Q: What chemical problem does this site pose for a binder?

A: The target, an OmpR/PhoB-type domain-containing protein from the Terrabacteria group, presents helices, strands and loops that mix aromatic rings with charges of both signs. A binder has to cover the greasy patches while giving nearby polar groups suitable partners. All structures and binding effects here are computed rather than measured, and may be mistaken.

Q: These are the sequences, each numbered sequentially, with no antibody numbering scheme.

Target: MTFKDLTLNLATYQATVGSAPIDLTYMEYELLRFFVTNSGRVWSREQLLSRVWGYDYFGGARTVDVHVRRLRAKLGEERASWIATVRSVGYRFG

Starting nanobody: QVQLQESGGGLVQAGGSLRLSCAASGSTSDIEYMGWYRQAPGKQREFVAISFPTRNKDAGSVKGRFTISRDNAKNTVYLQMNSLEPEDTAVYYCNVFVSDSDYWGQGTQVTVSA

The predicted pose of the binder on its target:
């Protein structure tokens, strides 16, 4: 699975940008994969929580914000803009 | 503040089994999820398994051979590793997510000889 110079290995749950590995936890990987497969769509924090963490996850919507911040940092400054904040709504990828 | 202590690693022959443990201490109220990762020398860290309060997930590469479980009373996660292969040789790291933070153990070595 690819987006620009991002590659996601669906078998190993690993990611690279360019050819450089980015060290993702499972939940960071799953959030990133969800964004890539739904590029251009706007998602609320509650929608992301239920779609990525699951309907029965009891953590709060702040969990989504934490993981978005971590993904932006791990993608690096030039690629962090791929995850856009849509004010008062949530997040969009692309 | 959370501290993690892994144990249970060691040397084992191919086809053998090991059980890894990771005990969490400190501010451990309402641990959200716990998991295992591994890293062999010169390779990228690899996801192995994760346990949520209601469900578990493992990597396809270890499917059917490794089982994650939790003892919530002890804040401890386990990894039962069966049918071990030399390719499973790595340092295994415990991970815990609680209070919007990830915590990592120091790692335990697993070595599988042919």
């Amino acid at each position: 699975m690819t987006f620009k110079d991002l590659t996601l290995n669906l078998a190993t749950y690993q990611a690279t940008v360019g050819s450089a590995p980015i060290d993702l936890t499972y939940m960071e990987y799953e959030l990133l994969r969800f964004f890539v497969t739904n590029s251009g769509r706007v998602w609320s924090r509650e929608q992301l929580l239920s779609r990525v963490w699951g309907y029965d996850y009891f953590g709060g919507a702040r969990t989504v914000d934490v993981h978005v911040r971590r993904l932006r940092a791990k993608l690096g400054e030039e690629r962090a803009s791929w995850i856009a904040t849509v004010r008062s709504v949530g997040y969009r990828f692309g | 503040q959370v501290q993690l202590q892994e144990s249970g690693g060691g040397l084992v022959q191919a086809g053998g089994s090991l059980r890894l443990s990771c005990a969490a201490s400190g501010s451990t109220s309402d641990i959200e999820y716990m998991g295992w990762y591994r890293q062999a020398p010169g390779k990228q860290r690899e996801f192995v398994a994760i346990s949520f309060p209601t469900r578990n997930k493992d990597a396809g590469s270890v499917k059917g051979r490794f089982t994650i479980s939790r003892d919530n009373a002890k804040n401890t996660v386990y990894l039962q590793m069966n049918s071990l292969e030399p390719e499973d040789t790595a340092v295994y790291y415990c991970n815990v997510f609680v209070s919007d933070s990830d915590y990592w153990g120091q790692g335990t070595q697993v070595t599988v000889s042919a």

The first trial is F52->Y, in the binder's CDR2, where the phenylalanine rests against target M27 and Y57. Which binds more strongly, the variant or the starting design?

A: The starting design, by prediction, so it remains the running best. Tyrosine keeps target Y57 but loses M27. Although binder E32 gains a hydrogen bond to target T63, binder Y33 loses touch with Y57. The added hydroxyl may be awkward in this greasy spot.

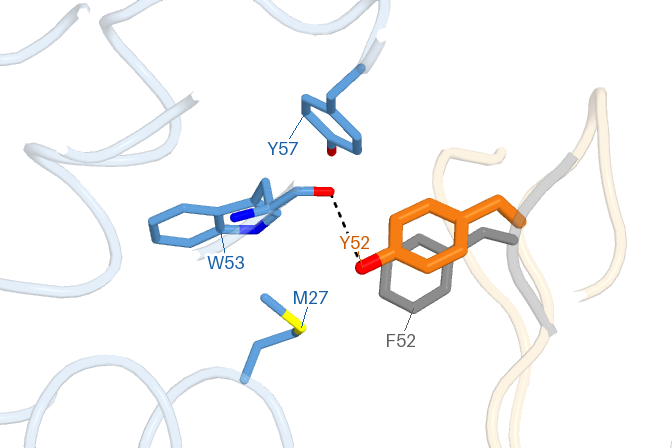
F52->Y beside target M27, W53 and Y57, with the old side chain gray, the new one orange and target residues blue. Only one of the repeated predictions is pictured each time, with dashes for its possible hydrogen bonds; some don't hold up in repeat predictions, and the text doesn't count them.

Q: Binder T54, also in CDR2, touches and hydrogen-bonds to target D56. Is binding gained or reduced with T54->K?

A: Neither; predicted binding is about the same, and threonine stays. Lysine touches D56 without the hydrogen bond, and no salt bridge appears despite the opposite charges.

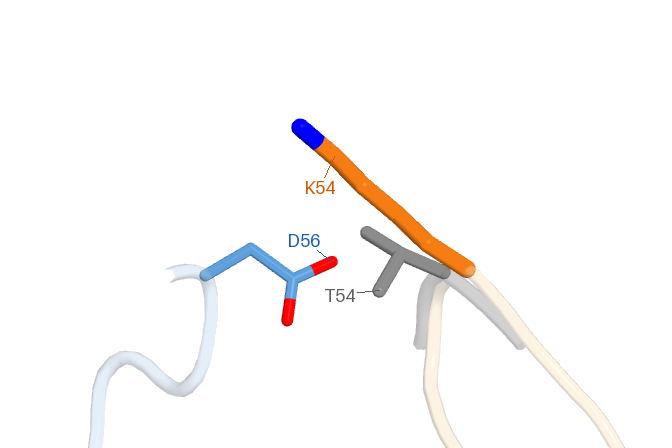
T54->K beside target D56.

Q: Does I50->L + F52->Y improve affinity? In CDR2, I50 lies against target Y26, and F52 against M27 and Y57.

A: No, predicted affinity drops. Leucine reaches both Y26 and M27, while tyrosine again touches only Y57. Since F52->Y loses ground alone, it may account for this too; leucine's own effect is unresolved.

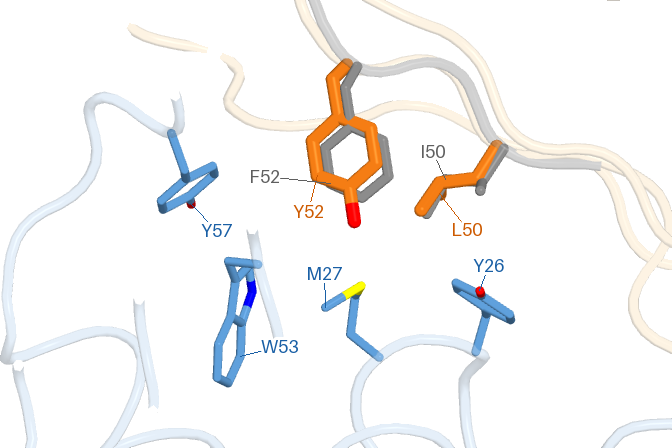
I50->L + F52->Y among target Y26, M27, W53 and Y57.

Q: T54->R replaces the threonine bonded to target D56. How does it rank against the running best?

A: They look equivalent in the predictions, so threonine stays. Arginine only grazes D56. As with lysine, a nearby positive charge brings no benefit, and the original hydrogen bond seems dispensable.

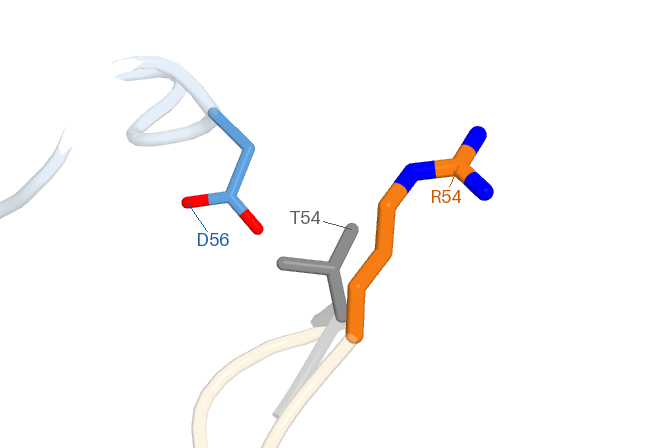
T54->R beside target D56.

Q: In CDR3, V98 has no steady target contact, while D100 lies against target R62 and V66. What happens to binding with V98->A + D100->E?

A: It is predicted to strengthen, and both changes enter the running best. Alanine makes no steady contact either, and glutamate touches the same residues as aspartate. The longer acid might meet R62 more comfortably, or alanine might alter the loop's shape, but neither change can be credited separately.

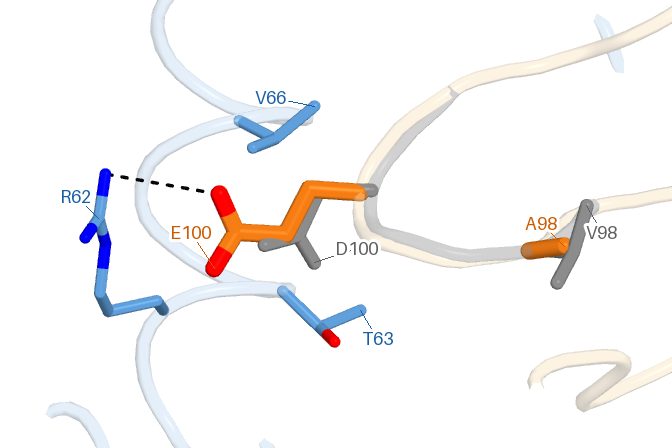
V98->A + D100->E near target R62, T63 and V66.

Q: Binder D102, in CDR3, forms a salt bridge with target R70 but sits near the like charge of target E28. Is affinity improved by D102->R?

A: No, predicted affinity falls sharply. The variant cannot be placed on the target with confidence, so its contacts are unknown. Plausibly, swapping the salt bridge for repulsion from R70 outweighs any attraction to E28.

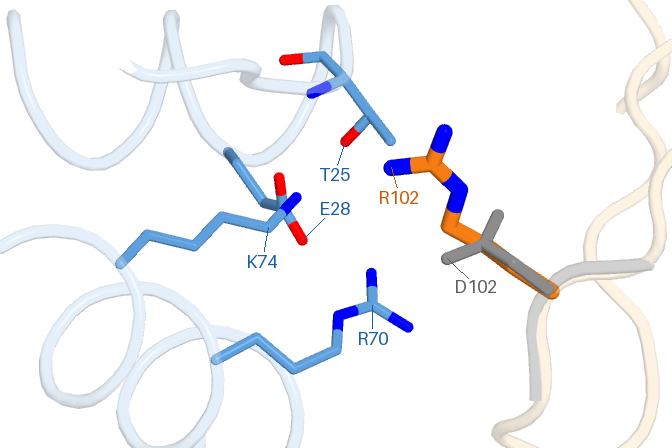
D102->R laid onto the earlier design's pose, near target T25, E28, R70 and K74.

Q: D102->Y replaces that same aspartate between target E28 and R70. Which is stronger, variant or running best?

A: The variant is predicted to be stronger and becomes the running best. Tyrosine lies against target T25, H67 and R70, hydrogen-bonding to T25 and H67. Binder F97 also gains target V66, though binder W104 leaves T25. A neutral ring with a hydroxyl probably repays the lost salt bridge by covering more surface, adding hydrogen bonds and removing the repulsion from E28.

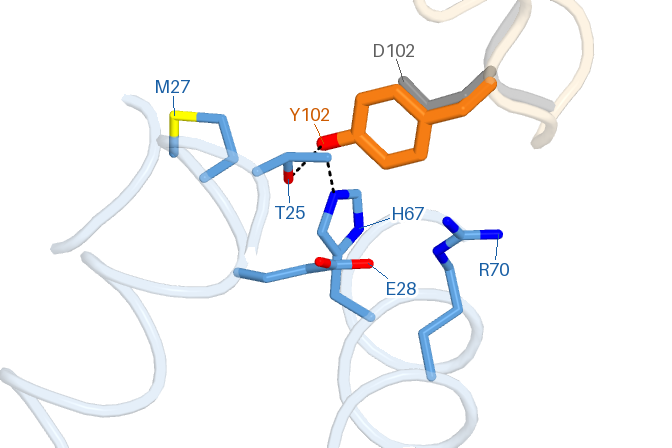
D102->Y among target T25, M27, E28, H67 and R70.

Q: With Y102 now contacting target T25, H67 and R70, does Y102->N raise or reduce binding?

A: It reduces predicted binding. Asparagine merely brushes target T25, E28 and R70, and the tyrosine's hydrogen bonds disappear. Charge removal alone apparently cannot match what tyrosine offers.

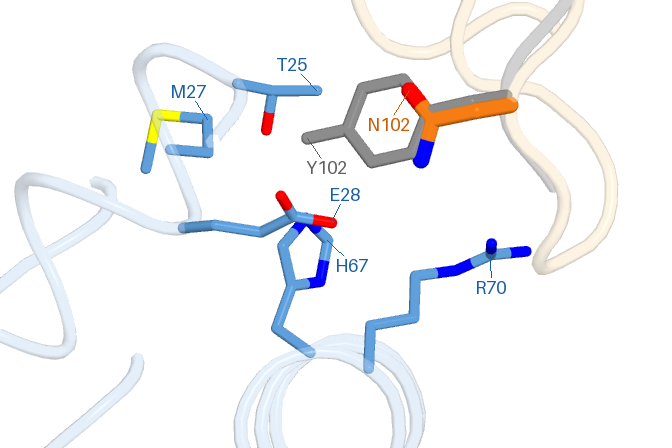
Y102->N among target T25, M27, E28, H67 and R70.

Q: Does Y102->S, replacing the tyrosine bonded to target T25 and H67, improve affinity?

A: No, the computed affinity declines. Serine makes only a glancing contact with target R70. It has a hydroxyl, but presumably holds it too close to the backbone to reach tyrosine's partners.

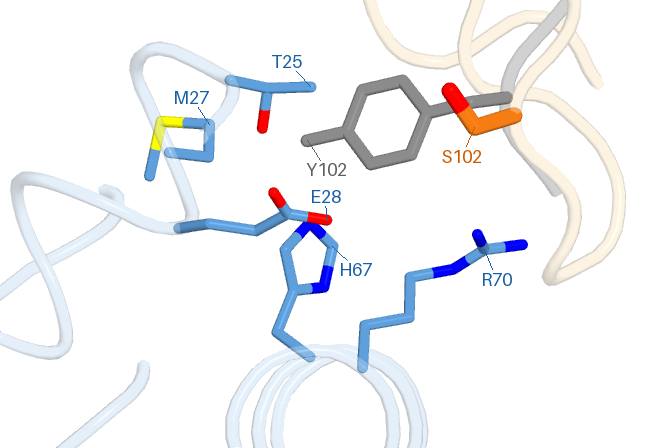
Y102->S among target T25, M27, E28, H67 and R70.

Q: Binder T54 bonds to target D56, and F97, in CDR3, covers target T63, V66 and H67. Where does T54->H + F97->S rank?

A: Far below the running best in predicted strength. Histidine meets target F58, serine hardly reaches H67 and R70, and binder Y102 trades its hydrogen bonds to T25 and H67 for one to target K74. Since position 54 tolerates other changes, losing the F97 ring is the likelier cause, though it is not isolated.

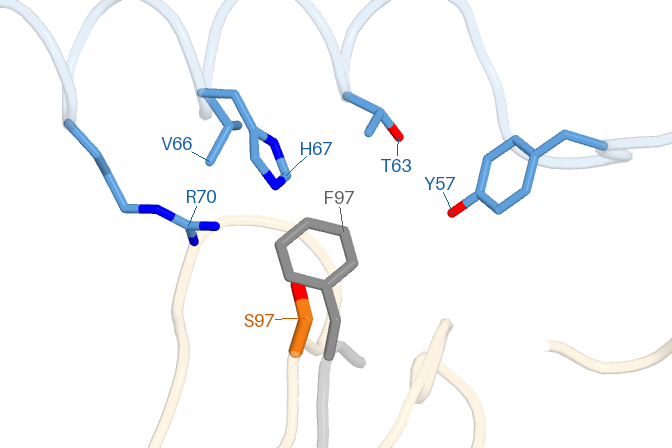
F97->S near target Y57, T63, V66, H67 and R70.

Q: In the running best, Y33 of CDR1 nestles against target M27, W53 and Y57 and hydrogen-bonds to W53 and H67. Is binding gained or lost with Y33->N?

A: The prediction is a large loss, with no reliable placement of the binder. A short amide probably cannot both fill this hydrophobic niche and reach its polar partners.

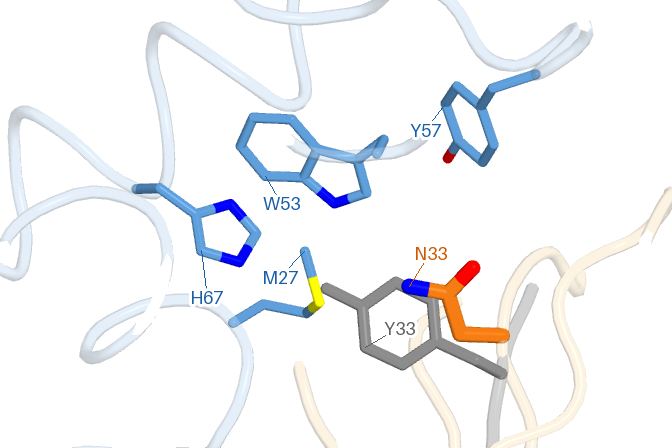
Y33->N near target M27, W53, Y57 and H67.

Q: Binder P53, in CDR2, has no lasting target contact. Would P53->I improve affinity?

A: No, predicted affinity holds steady, and proline stays. Isoleucine reaches target F58, but an extra hydrophobic contact need not bring a net gain.

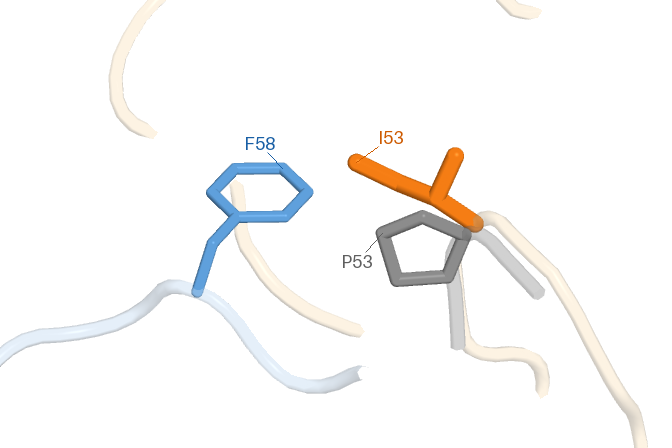
P53->I beside target F58.

Q: Binder E32, in CDR1, touches and hydrogen-bonds to target Y57. How does E32->W compare with the running best?

A: The running best is predicted to bind more strongly. Tryptophan contacts target M27, W53, Y57 and F58 and bonds to the D56 backbone. However, binder Y33 loses target Y57, binder R55 loses its bond to the target W53 backbone, and binder F97 loses target V66. The bulky ring may gain its contacts at its neighbours' expense.

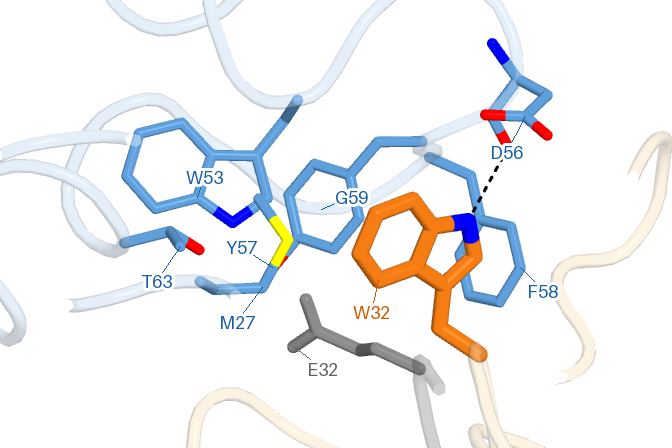
E32->W among target M27, W53, D56, Y57, F58, G59 and T63.

Q: Binder Y33 sits among target M27, W53, Y57 and H67, and Y102 against T25, H67 and R70. Which way does binding move with Y33->Q + Y102->F?

A: Steeply down, in the prediction. Glutamine only skims the residues around it, while phenylalanine keeps the ring contacts without the hydrogen bonds. The Y33->N result makes position 33 a likely contributor, so the value of the Y102 hydroxyl alone remains unknown.

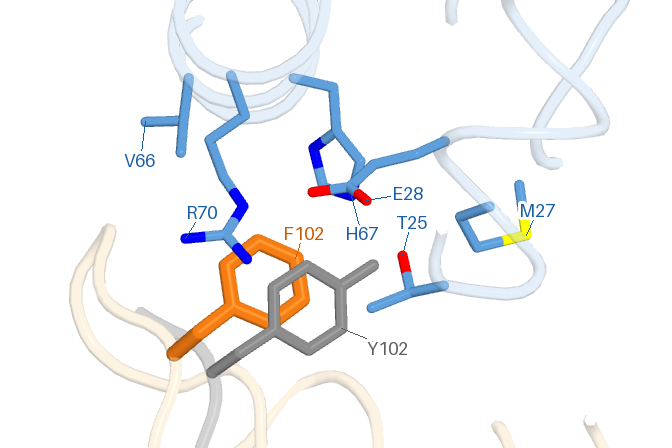
Y102->F among target T25, M27, E28, V66, H67 and R70.

Q: Does affinity improve with E32->Y, which replaces the glutamate bonded to target Y57?

A: No, modelled affinity is essentially level, and glutamate stays. Tyrosine lies along target Y57, F58 and G59, perhaps offsetting the lost hydrogen bond. It disturbs its neighbours less than tryptophan does, though binder E100 loses target V66.

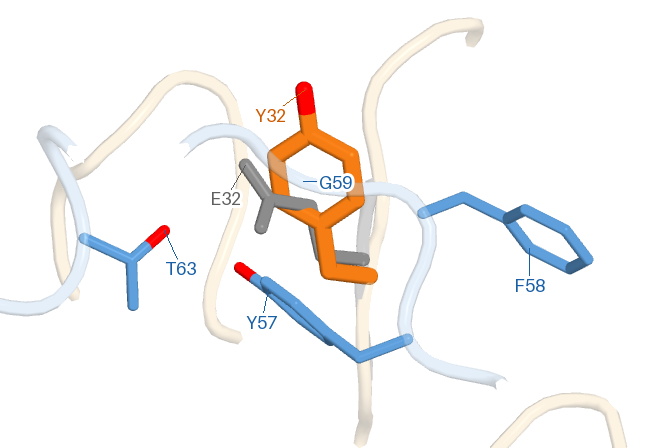
E32->Y beside target Y57, F58, G59 and T63.

Q: T54->K + F97->Q alters the residues meeting target D56 and target T63, V66 and H67, respectively. Which is stronger, variant or running best?

A: The predictions favor the running best. Lysine scarcely meets D56. Glutamine bonds to target R70 but gives up the ring's contacts, and binder Y102 again switches its hydrogen bonding to target K74. With T54->K neutral earlier, F97->Q is the probable cause; phenylalanine may both cover the helix and position Y102.

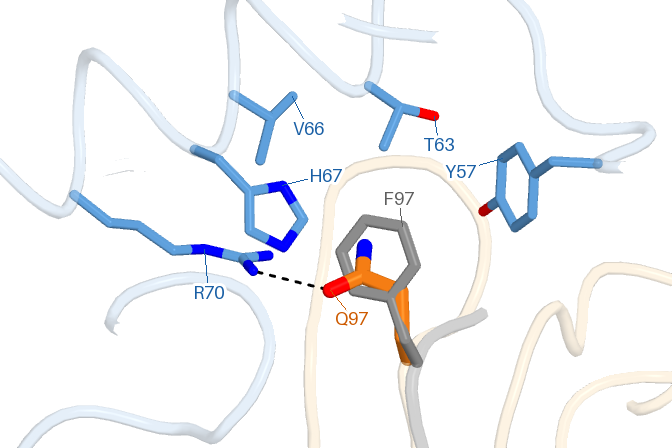
F97->Q near target Y57, T63, V66, H67 and R70.

Q: Binder D58, in CDR2, makes no steady target contact, while Y102 bonds to target T25 and H67 and touches R70. Is binding gained or reduced with D58->N + Y102->W?

A: Reduced, according to the prediction. Asparagine makes no steady contact either. Tryptophan lies against target V66, H67 and R70 but lacks the T25 contact and the hydrogen bonds. This suggests that ring size is insufficient here, although D58->N could contribute.

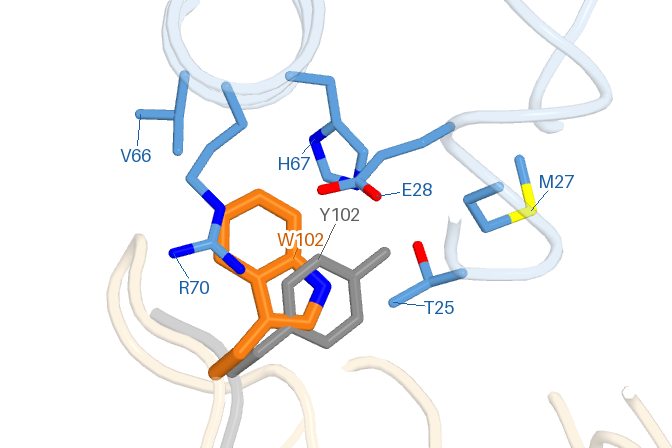
Y102->W among target T25, M27, E28, V66, H67 and R70.

Q: Which design is best overall?

A: The one carrying V98->A + D100->E + D102->Y. It is predicted to bind far more strongly than the start, with a confidently modelled interface in which binder E100 forms a salt bridge with target R62.

Final nanobody: QVQLQESGGGLVQAGGSLRLSCAASGSTSDIEYMGWYRQAPGKQREFVAISFPTRNKDAGSVKGRFTISRDNAKNTVYLQMNSLEPEDTAVYYCNVFASESYYWGQGTQVTVSA

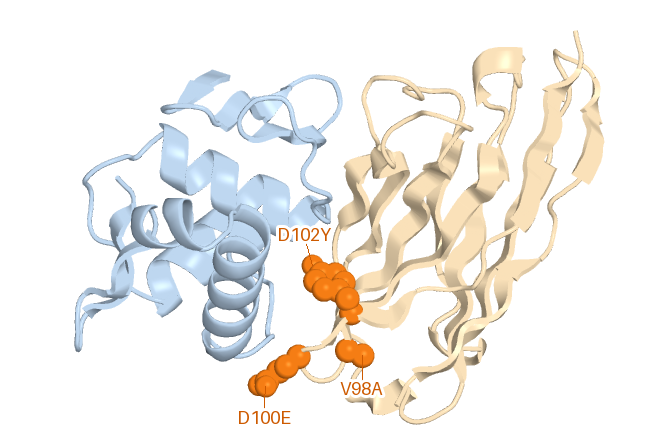
The whole final complex, with the target pale blue, the binder pale orange and side chains that differ from the start as orange spheres.

Q: What does this target want from a binder?

A: The predictions favor well-fitted aromatic rings: binder Y33 among target M27, W53 and Y57; F52 against M27 and Y57; F97 over T63, V66 and H67; and Y102 against R70, bonding to T25 and H67. Glutamate at binder position 100 suits target R62, though its benefit is seen only together with A98.

The modelled interface also uses binder Y37, F47, I50 and K57 around target Y13, T25 and Y26, binder Q44 near target Q14, and binder R45 paired with target D23. Their individual importance is untested. Binder positions 53 and 54 tolerate the single changes tried, without gain.

The predictions argue against polar, non-aromatic replacements at binder positions 33 and 97, a hydroxyl on the ring at 52, tryptophan at 32, and arginine or small polar residues at 102.